# Nanobody design against the mouse HTRA4 PDZ domain

A glutamate projects from a helix of the target, the PDZ domain of the mouse serine protease HTRA4, and pairs with an arginine of the starting nanobody. The rest of the site spreads along that helix and onto nearby strands and loops. All structures and binding effects described here are computed predictions rather than laboratory measurements.

Target sequence: KAPLQKKYLGLRMLPLTLNLLQEMKRQDPEFPDVSSGVFVYEVIQGSAAASSGLRDHDVIVSINGQPVTTTTDVIEAVKDNDFLSIIVLRGSQ

Starting nanobody (VHH): QVQLVESGGALVQPGGSLRLSCAASGRTDGIIYMRWYRQAPGKEREWVAYIWLVSGKILYEDSVKGRFTISRDDARNTVYLQMNSLKPEDTAVYYCAAMYVEGDYYYNYWGQGTQVTVSS

Computed backbone of the complex, before any changes:
């Protein structure tokens, strides 16, 4: 028997494609200059992610020393580990 | 599956005000940010204002800062652009756009545009 929902990290996210990077840089020239990663477009209030200091518009680049490029990478890291060391890039805002 | 309809464009005198509306319909639950662009005759489309619907983050292009205000009515799935202290150079077709996310993919939708003319 498995829980029906395991998204209590509290993130809504997209893979950071070149097109998405260009879109974000158009509106914010200080958006991180990174070629890959996972863009966080929402951090749910009251969640573990919010408590850990993740913010809307962060780009997750690695978890526990491993590069991440897809939302699946993030989901599997959360599922497989009790403790997460998350490295993000954050623009000026 | 998302449709955007702009309204509120009109002819106004310099110094006047207008409020534009962008109403979203269809599958609106996936819209994560909305924005206004404008295109003056003979010019390229330029951004005006962005609003992120979850975080509430708002950005303005420098030439409209302090004069234009973007806001939203979540109950009506509508974003507004309040334009004050209008100048002839604000004359343009104003377009609304929305980014919709489903799974790992995103899509941009555009409205038809609404004409704003600032002239005496």
């Amino acid at each position: 028997k498995a829980p029906l929902q395991k998204k209590y990290l509290g993130l809504r996210m997209l893979p950071l494609t070149l097109n998405l990077l260009q879109e974000m840089k158009r509106q914010d020239p200080e958006f991180p200059d990174v070629s890959s990663g996972v863009f966080v477009y929402e951090v749910i209030q009251g969640s573990a992610a919010a408590s850990s200091g993740l913010r809307d518009h962060d780009v997750i680049v690695s978890i526990n020393g491993q590069p991440v490029t897809t939302t699946t990478d993030v989901i599997e890291a959360v599922k497989d580990n009790d403790f997460l060391s998350i490295i993000v890039l954050r623009g000026s805002q | 599956q998302v449709q955007l309809v702009e309204s509120g464009g009109a002819l106004v005198q310099p110094g006047g005000s207008l409020r534009l509306s962008c109403a979203a319909s269809g599958r609106t639950d996936g819209i994560i940010y909305m924005r206004w662009y404008r295109q003056a005759p003979g010019k390229e489309r330029e951004w005006v204002a962005y609003i992120w619907l979850v975080s509430g983050k708002i950005l303005y292009e420098d030439s409209v800062k302090g004069r234009f205000t973007i806001s939203r009515d979540d109950a009506r799935n509508t974003v507004y652009l309040q334009m004050n202290s209008l100048k002839p150079e604000d004359t343009a077709v104003y377009y609304c756009a929305a980014m919709y996310v489903e799974g790992d993919y995103y899509y941009n939708y555009w409205g038809q545009g609404t004409q704003v003319t600032v002239s005496s």

Residues are numbered sequentially along each chain, not by an antibody scheme. At the start, the binder's CDR1 meets the glutamate, target Glu23, through Tyr33 and Arg35. CDR2 lays Trp52 against target Met24, Phe39 and His57, while CDR3 covers a patch around target Leu14 and Leu20. Each round mutates the best design so far, called the template, and is compared with it.

## The helix face and the CDR2 patch

Round 1, Y33N/Y50A, is called better for predicted binding. In CDR1, binder Tyr33 hydrogen-bonds to target Glu23 and rests against Met24, whereas the asparagine replacing it only grazes target Gln27. In CDR2, alanine at position 50 keeps the contact that tyrosine makes with that glutamine.

With both rings gone, binder Arg35 packs against target Glu23, and framework Tyr37 gains a hydrogen bond to it. Removing bulk may let this face of the nanobody settle closer to the helix, although this round cannot divide the credit between the mutations. Both enter the template.

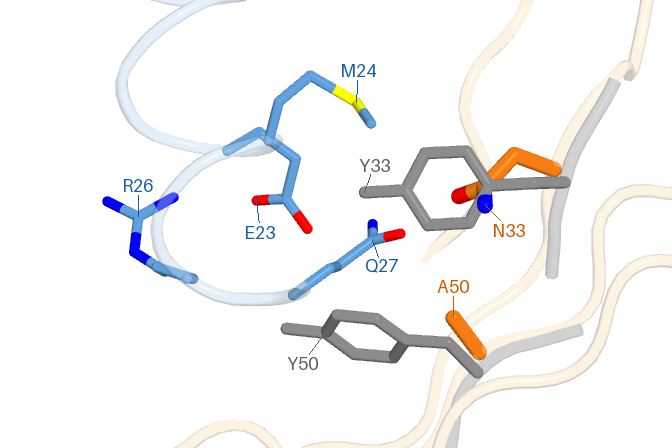
Y33N/Y50A, with old side chains in gray, new ones in orange, and target Glu23, Met24, Arg26 and Gln27 in blue. These views use one predicted model apiece and draw its polar contacts as dashes; a bond that most other predictions lack is treated as absent in the text.

If S55I is made, as in round 2, the nanobody is predicted to bind better. Serine at this CDR2 position just brushes target Asp56, while isoleucine lies against target Glu42, Asp56 and His57. Elsewhere, binder Val101 gains contact with target Tyr41, and binder Lys57 loses contact with target His57. Even charged and polar residues offer carbon surfaces, and the larger, nonpolar isoleucine probably helps by covering them. S55I is carried forward.

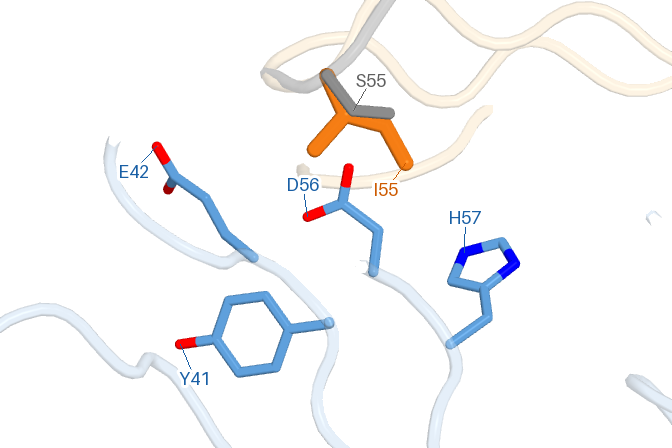
S55I beside target Tyr41, Glu42, Asp56 and His57.

Owing to W52A/I55F in round 3, the modelled complex weakens greatly. In the template, binder Trp52 spans target Met24, Gln27, Phe39 and His57 and hydrogen-bonds to Gln27, with binder Ile55 covering the adjoining patch. The variant cannot be placed reliably on the target, so its contacts are unknown. Losing the broad indole ring is a plausible cause, but phenylalanine may also be too bulky for position 55. The template is unchanged.

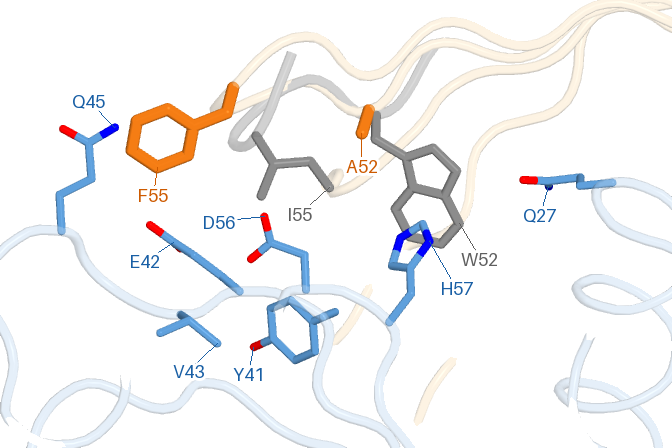
W52A/I55F laid onto the earlier design's pose, with target Gln27, Tyr41, Glu42, Asp56 and His57 among the residues drawn.

Against the template, I32V/W52F in round 4 is predicted to leave the nanobody a far poorer binder. Both mutations are conservative. Valine trims a carbon from CDR1 Ile32, which leans on target Tyr41, and phenylalanine keeps binder position 52 aromatic, though with a smaller ring and no hydrogen-bond donor.

Again no dependable binding mode emerges, and neither mutation is kept. This round and the previous one both remove Trp52, which suggests that the site needs the full indole, but neither tests that change alone.

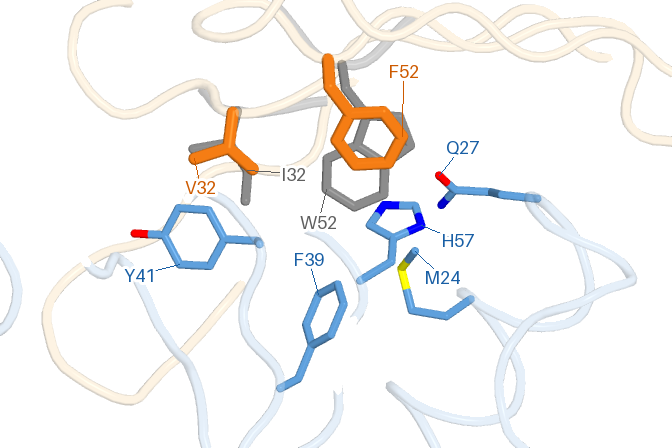
I32V/W52F with target Met24, Gln27, Phe39, Tyr41 and His57.

## Along the target helix, from Asn19 to Gln27

The R35Q/Y106I variant of round 5 is predicted to bind less strongly. Glutamine at binder position 35 trades the arginine's salt bridge and packing with target Glu23 for hydrogen bonds to Glu23 and Gln27. In CDR3, Tyr106 lies against target Asn19 and Leu20 and hydrogen-bonds to their backbone, while isoleucine offers only nonpolar contact with target Leu14 and Leu20. Binder Met99 also loses its hold on that Leu20.

There are gains too: binder Asn33 hydrogen-bonds to target Gln27, and target Asp28 forms a salt bridge with binder Lys57 and touches binder Leu59. These apparently fail to make up the loss, which could stem from either mutation. The pair is dropped.

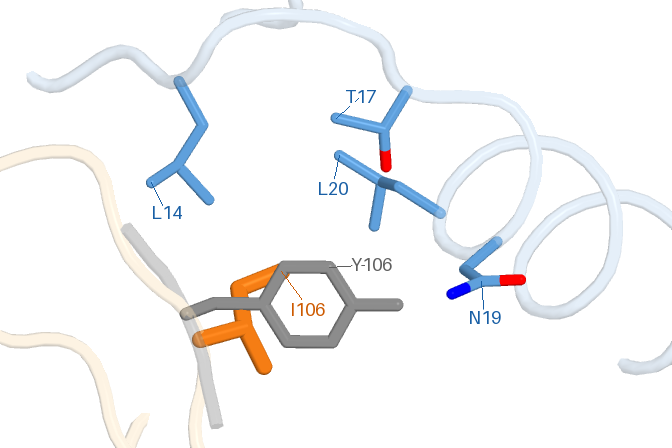
Y106I next to target Leu14, Thr17, Asn19 and Leu20.

Round 6 tests N33L, and the predicted outcome is a gain of affinity. Where binder Asn33 hardly reaches target Gln27, leucine packs against target Glu23, presumably along the carbon stem of its side chain. A medium-sized aliphatic residue can cover that stem and leave the carboxylate free for polar partners. Binder Tyr106 loses its packing and hydrogen bond with target Asn19, so those contacts appear dispensable. Leu33 joins the template.

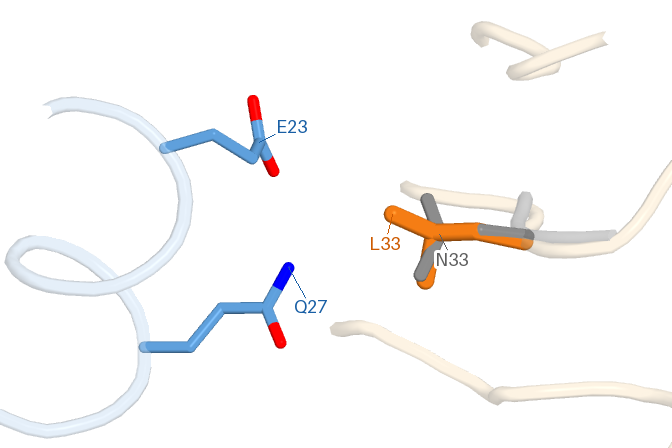
N33L with target Glu23 and Gln27.

For M99I in round 7, the computed call is worse binding. Methionine at this CDR3 position reaches target Leu20, but isoleucine loses that contact and only skims target Glu23. Binder Tyr37 picks up contact with target Arg26. Although similar to methionine in size and hydrophobicity, isoleucine branches next to the backbone and may fit awkwardly where a flexible chain fits easily. The template keeps Met99.

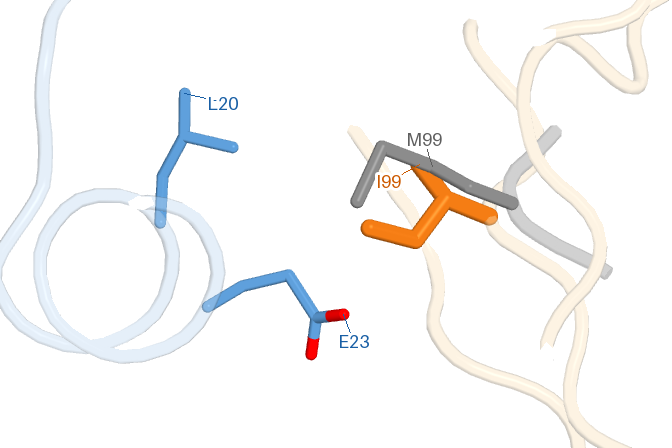
M99I with target Leu20 and Glu23.

If I32M/A50K is made, as in round 8, the nanobody is expected to bind far worse. In the template, binder Ile32 touches target Tyr41 and binder Ala50 sits against target Gln27. The variant has no trustworthy placement from which to read new contacts. A long, charged lysine may crowd the helix, though methionine at position 32 could also contribute. Neither mutation is carried forward.

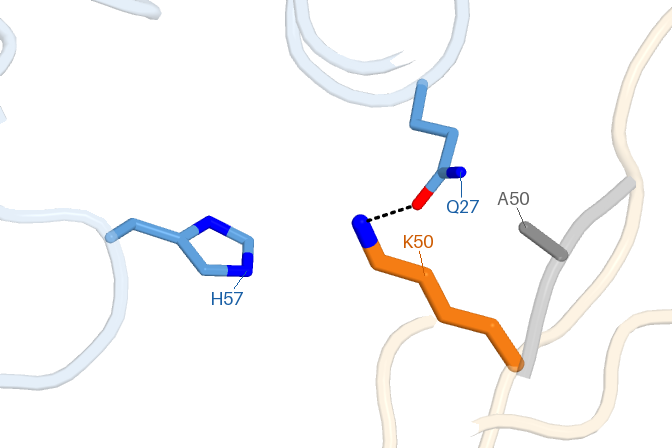
A50K near target Gln27 and His57.

With M99G in round 9, the modelled complex stays about as stable as before. Glycine makes no lasting contact with the target, so the methionine's packing on target Leu20 disappears, as does the hydrogen bond from binder Tyr106 to that residue's backbone.

Lost contact with Leu20 is therefore unlikely to explain round 7 by itself. An unfavorable effect of isoleucine's shape fits both results better, although the contacts do not show one directly. Met99 stays in the template.

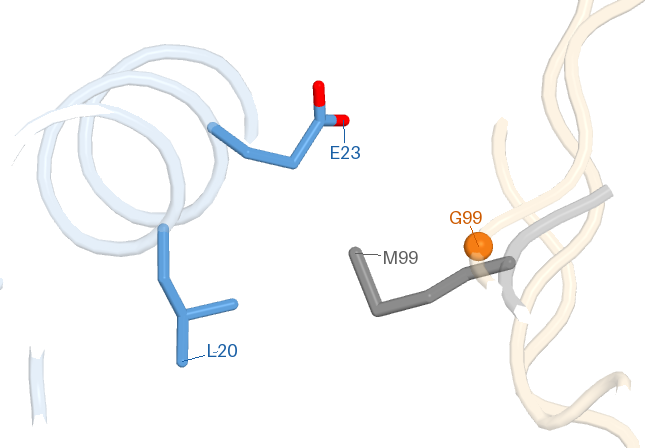
M99G with target Leu20 and Glu23.

Against the template, R35H in round 10 is predicted to leave binding essentially unchanged. Histidine makes only glancing contact with target Glu23 and Gln27, and the arginine's salt bridge is gone. The binder also loses the hydrogen bonds from Tyr37 to target Glu23 and from Lys57 to the backbone of target Gln93, along with the packing of Ala50 on target Gln27.

The contacts do not explain why this costs so little. One possibility is that the salt bridge barely repays the cost of stripping water from its charges. Arg35 is retained.

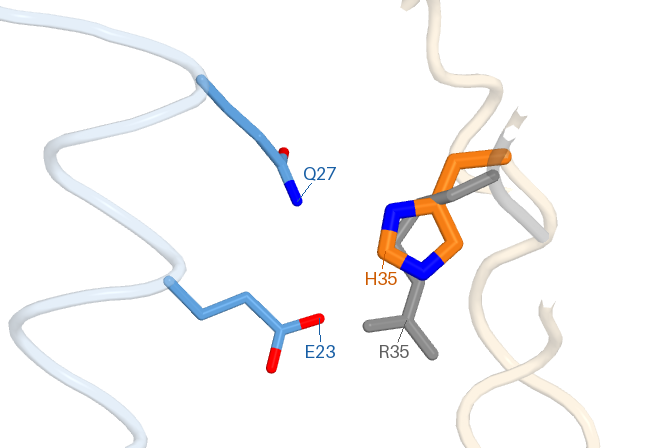
R35H beside target Glu23 and Gln27.

The R35Y/L59S variant of round 11 is expected to bind much less strongly. Like histidine, tyrosine at binder position 35 scarcely meets target Glu23 and Gln27. In CDR2, serine replaces the packing of Leu59 on target Gln27 and Gln93 with a hydrogen bond to the Gln27 backbone. Binder Ala50 and Trp52 stop packing on that glutamine, and binder Tyr37 loses its bond to target Glu23. New helix contacts from binder Leu33, Met99 and Tyr106 do not appear to compensate.

Since round 10 tolerates losing the salt bridge, the likelier causes are the tyrosine's bulk, the missing leucine or both. The template stands.

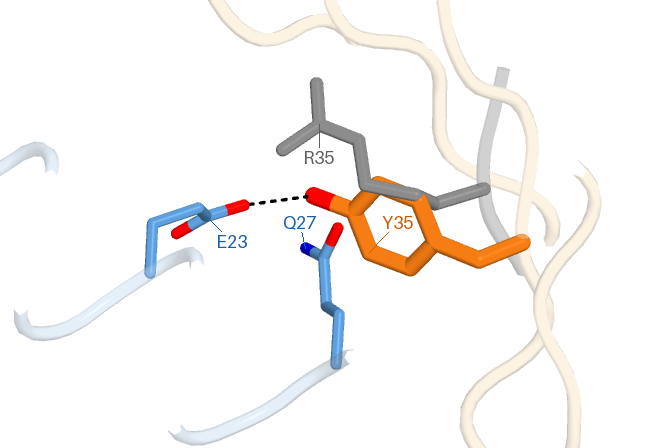
R35Y beside target Glu23 and Gln27.

## CDR3 at the rim, near target Leu14

Round 12 tests Y105L, and the predicted outcome is no appreciable change in affinity. Tyrosine and leucine at this CDR3 position both make only marginal contact with target Leu14. Exchanging an aromatic side chain for an aliphatic one seems to matter little when neither is engaged. The mutation is not adopted.

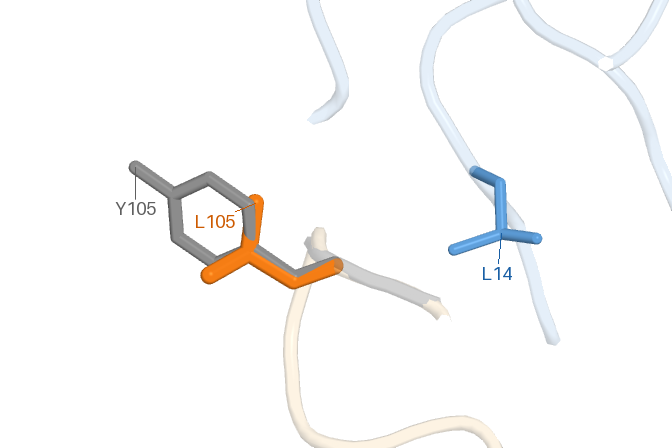
Y105L near target Leu14.

For G103F in round 13, the computed call is no real difference. Binder Gly103 brushes target Met13 and Leu14, and phenylalanine adds only a faint touch on target Pro3. A large hydrophobic ring generally helps when it becomes buried, and this one appears to find nowhere to settle. The template keeps glycine.

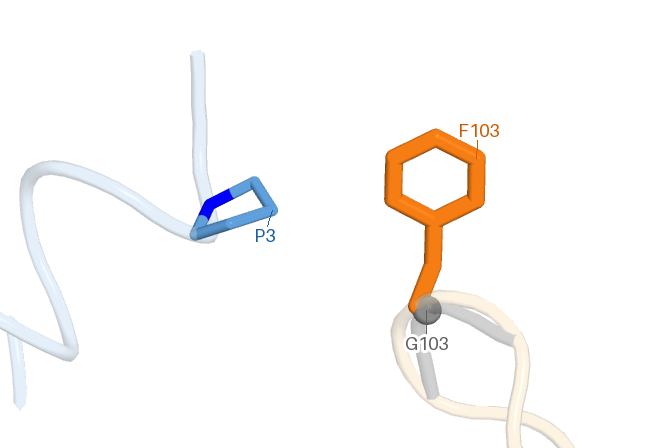
G103F near target Pro3.

## Target Gln27 and the surrounding surface

If A50Y is made, as in round 14, the nanobody is predicted to bind far worse. This restores the starting tyrosine, which contacts target Gln27 just as alanine does. The differences lie among its neighbors: binder Arg35 loses its packing on target Glu23, binder Tyr37 loses its hydrogen bond to the same residue, and framework Trp47 comes away from target Arg26.

The ring probably props this face of the nanobody off the helix. As a single mutation, it shows that alanine is favored over tyrosine in this template, and it suggests that Y50A contributes to the gain in round 1. Ala50 stays.

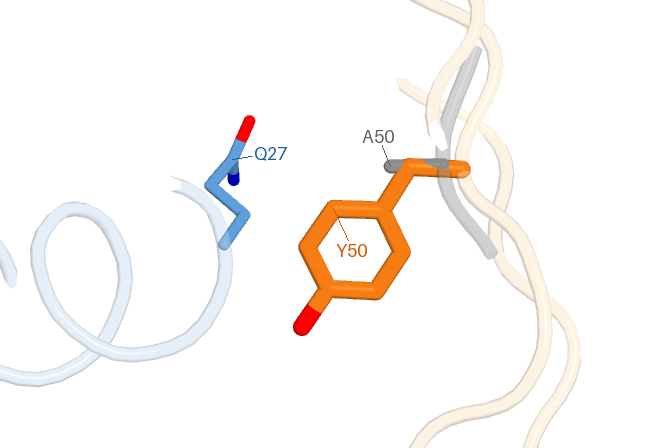
A50Y with target Gln27.

Owing to I55S/Y106P in round 15, the complex is expected to weaken. Serine at binder position 55 gives up the packing on target Glu42, Asp56 and His57 for a light touch on Asp56. Proline at binder position 106 still meets target Leu14 but loses the tyrosine's packing and backbone hydrogen bond at target Leu20. Binder Lys57 also stops packing on target Gln93.

Undoing the gain of round 2 could be enough to account for the result, so the proline's share is unknown. Neither mutation is kept.

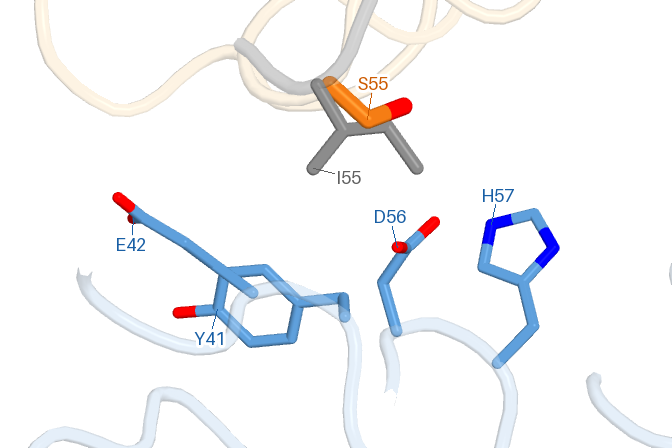
I55S beside target Tyr41, Glu42, Asp56 and His57.

Against the template, L33H in round 16 is predicted to make the nanobody a poorer binder. Histidine keeps the contact with target Glu23 and adds packing and a hydrogen bond at target Gln27. Binder Tyr37 and Tyr106 also gain contact with target Arg26 and Asn19, respectively.

The contacts alone do not explain the decline. Partly burying a polar side chain may cost more than its interactions return, which would fit leucine outperforming both asparagine and histidine here. The template retains Leu33.

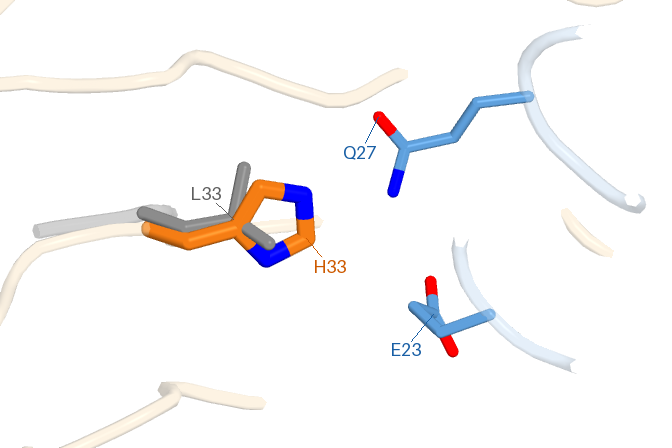
L33H with target Glu23 and Gln27.

## The whole interface

The best design overall is the template from round 6, which carries Y33L/Y50A/S55I relative to the start. It is predicted to bind far better than the starting nanobody, with moderate confidence in the modelled interface.

Final sequence: QVQLVESGGALVQPGGSLRLSCAASGRTDGIILMRWYRQAPGKEREWVAAIWLVIGKILYEDSVKGRFTISRDDARNTVYLQMNSLKPEDTAVYYCAAMYVEGDYYYNYWGQGTQVTVSS

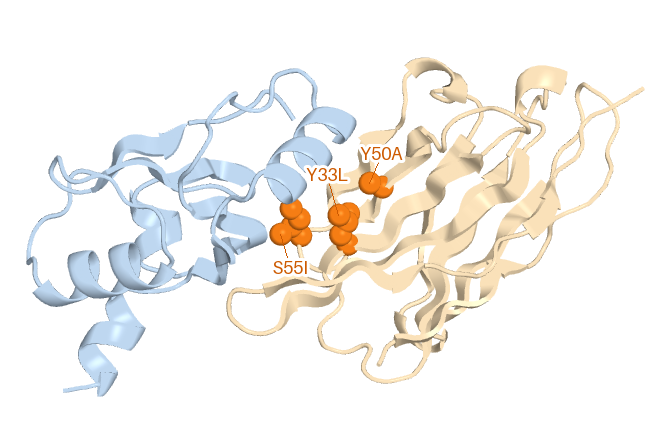
The whole final complex, with the target in pale blue, the binder in pale orange and the side chains that differ from the start as orange spheres.

The predictions favor a binder that fits closely against the target helix at Glu23 and Gln27. That means nonpolar leucine at binder position 33 and small alanine at 50, with framework Tyr37 and Trp47 reaching the helix. In CDR2, they favor isoleucine at 55 over the target's Glu42, Asp56 and His57 patch, and tryptophan at 52 across target Met24 and Phe39. Binder Trp52, Ile32, Leu59 and Tyr106 all look worth keeping, though the evidence for each comes only from paired mutations. Binder Val54, Val101 and Asp104 also contact the target but are untested.

There is predicted latitude on the binder for histidine at 35, glycine at 99, phenylalanine at 103 and leucine at 105, each taken singly and none bringing a gain. The predictions argue against bulk at 50, polar side chains at 33, serine at 55 and isoleucine at 99, and they suggest caution in shrinking the ring at 52.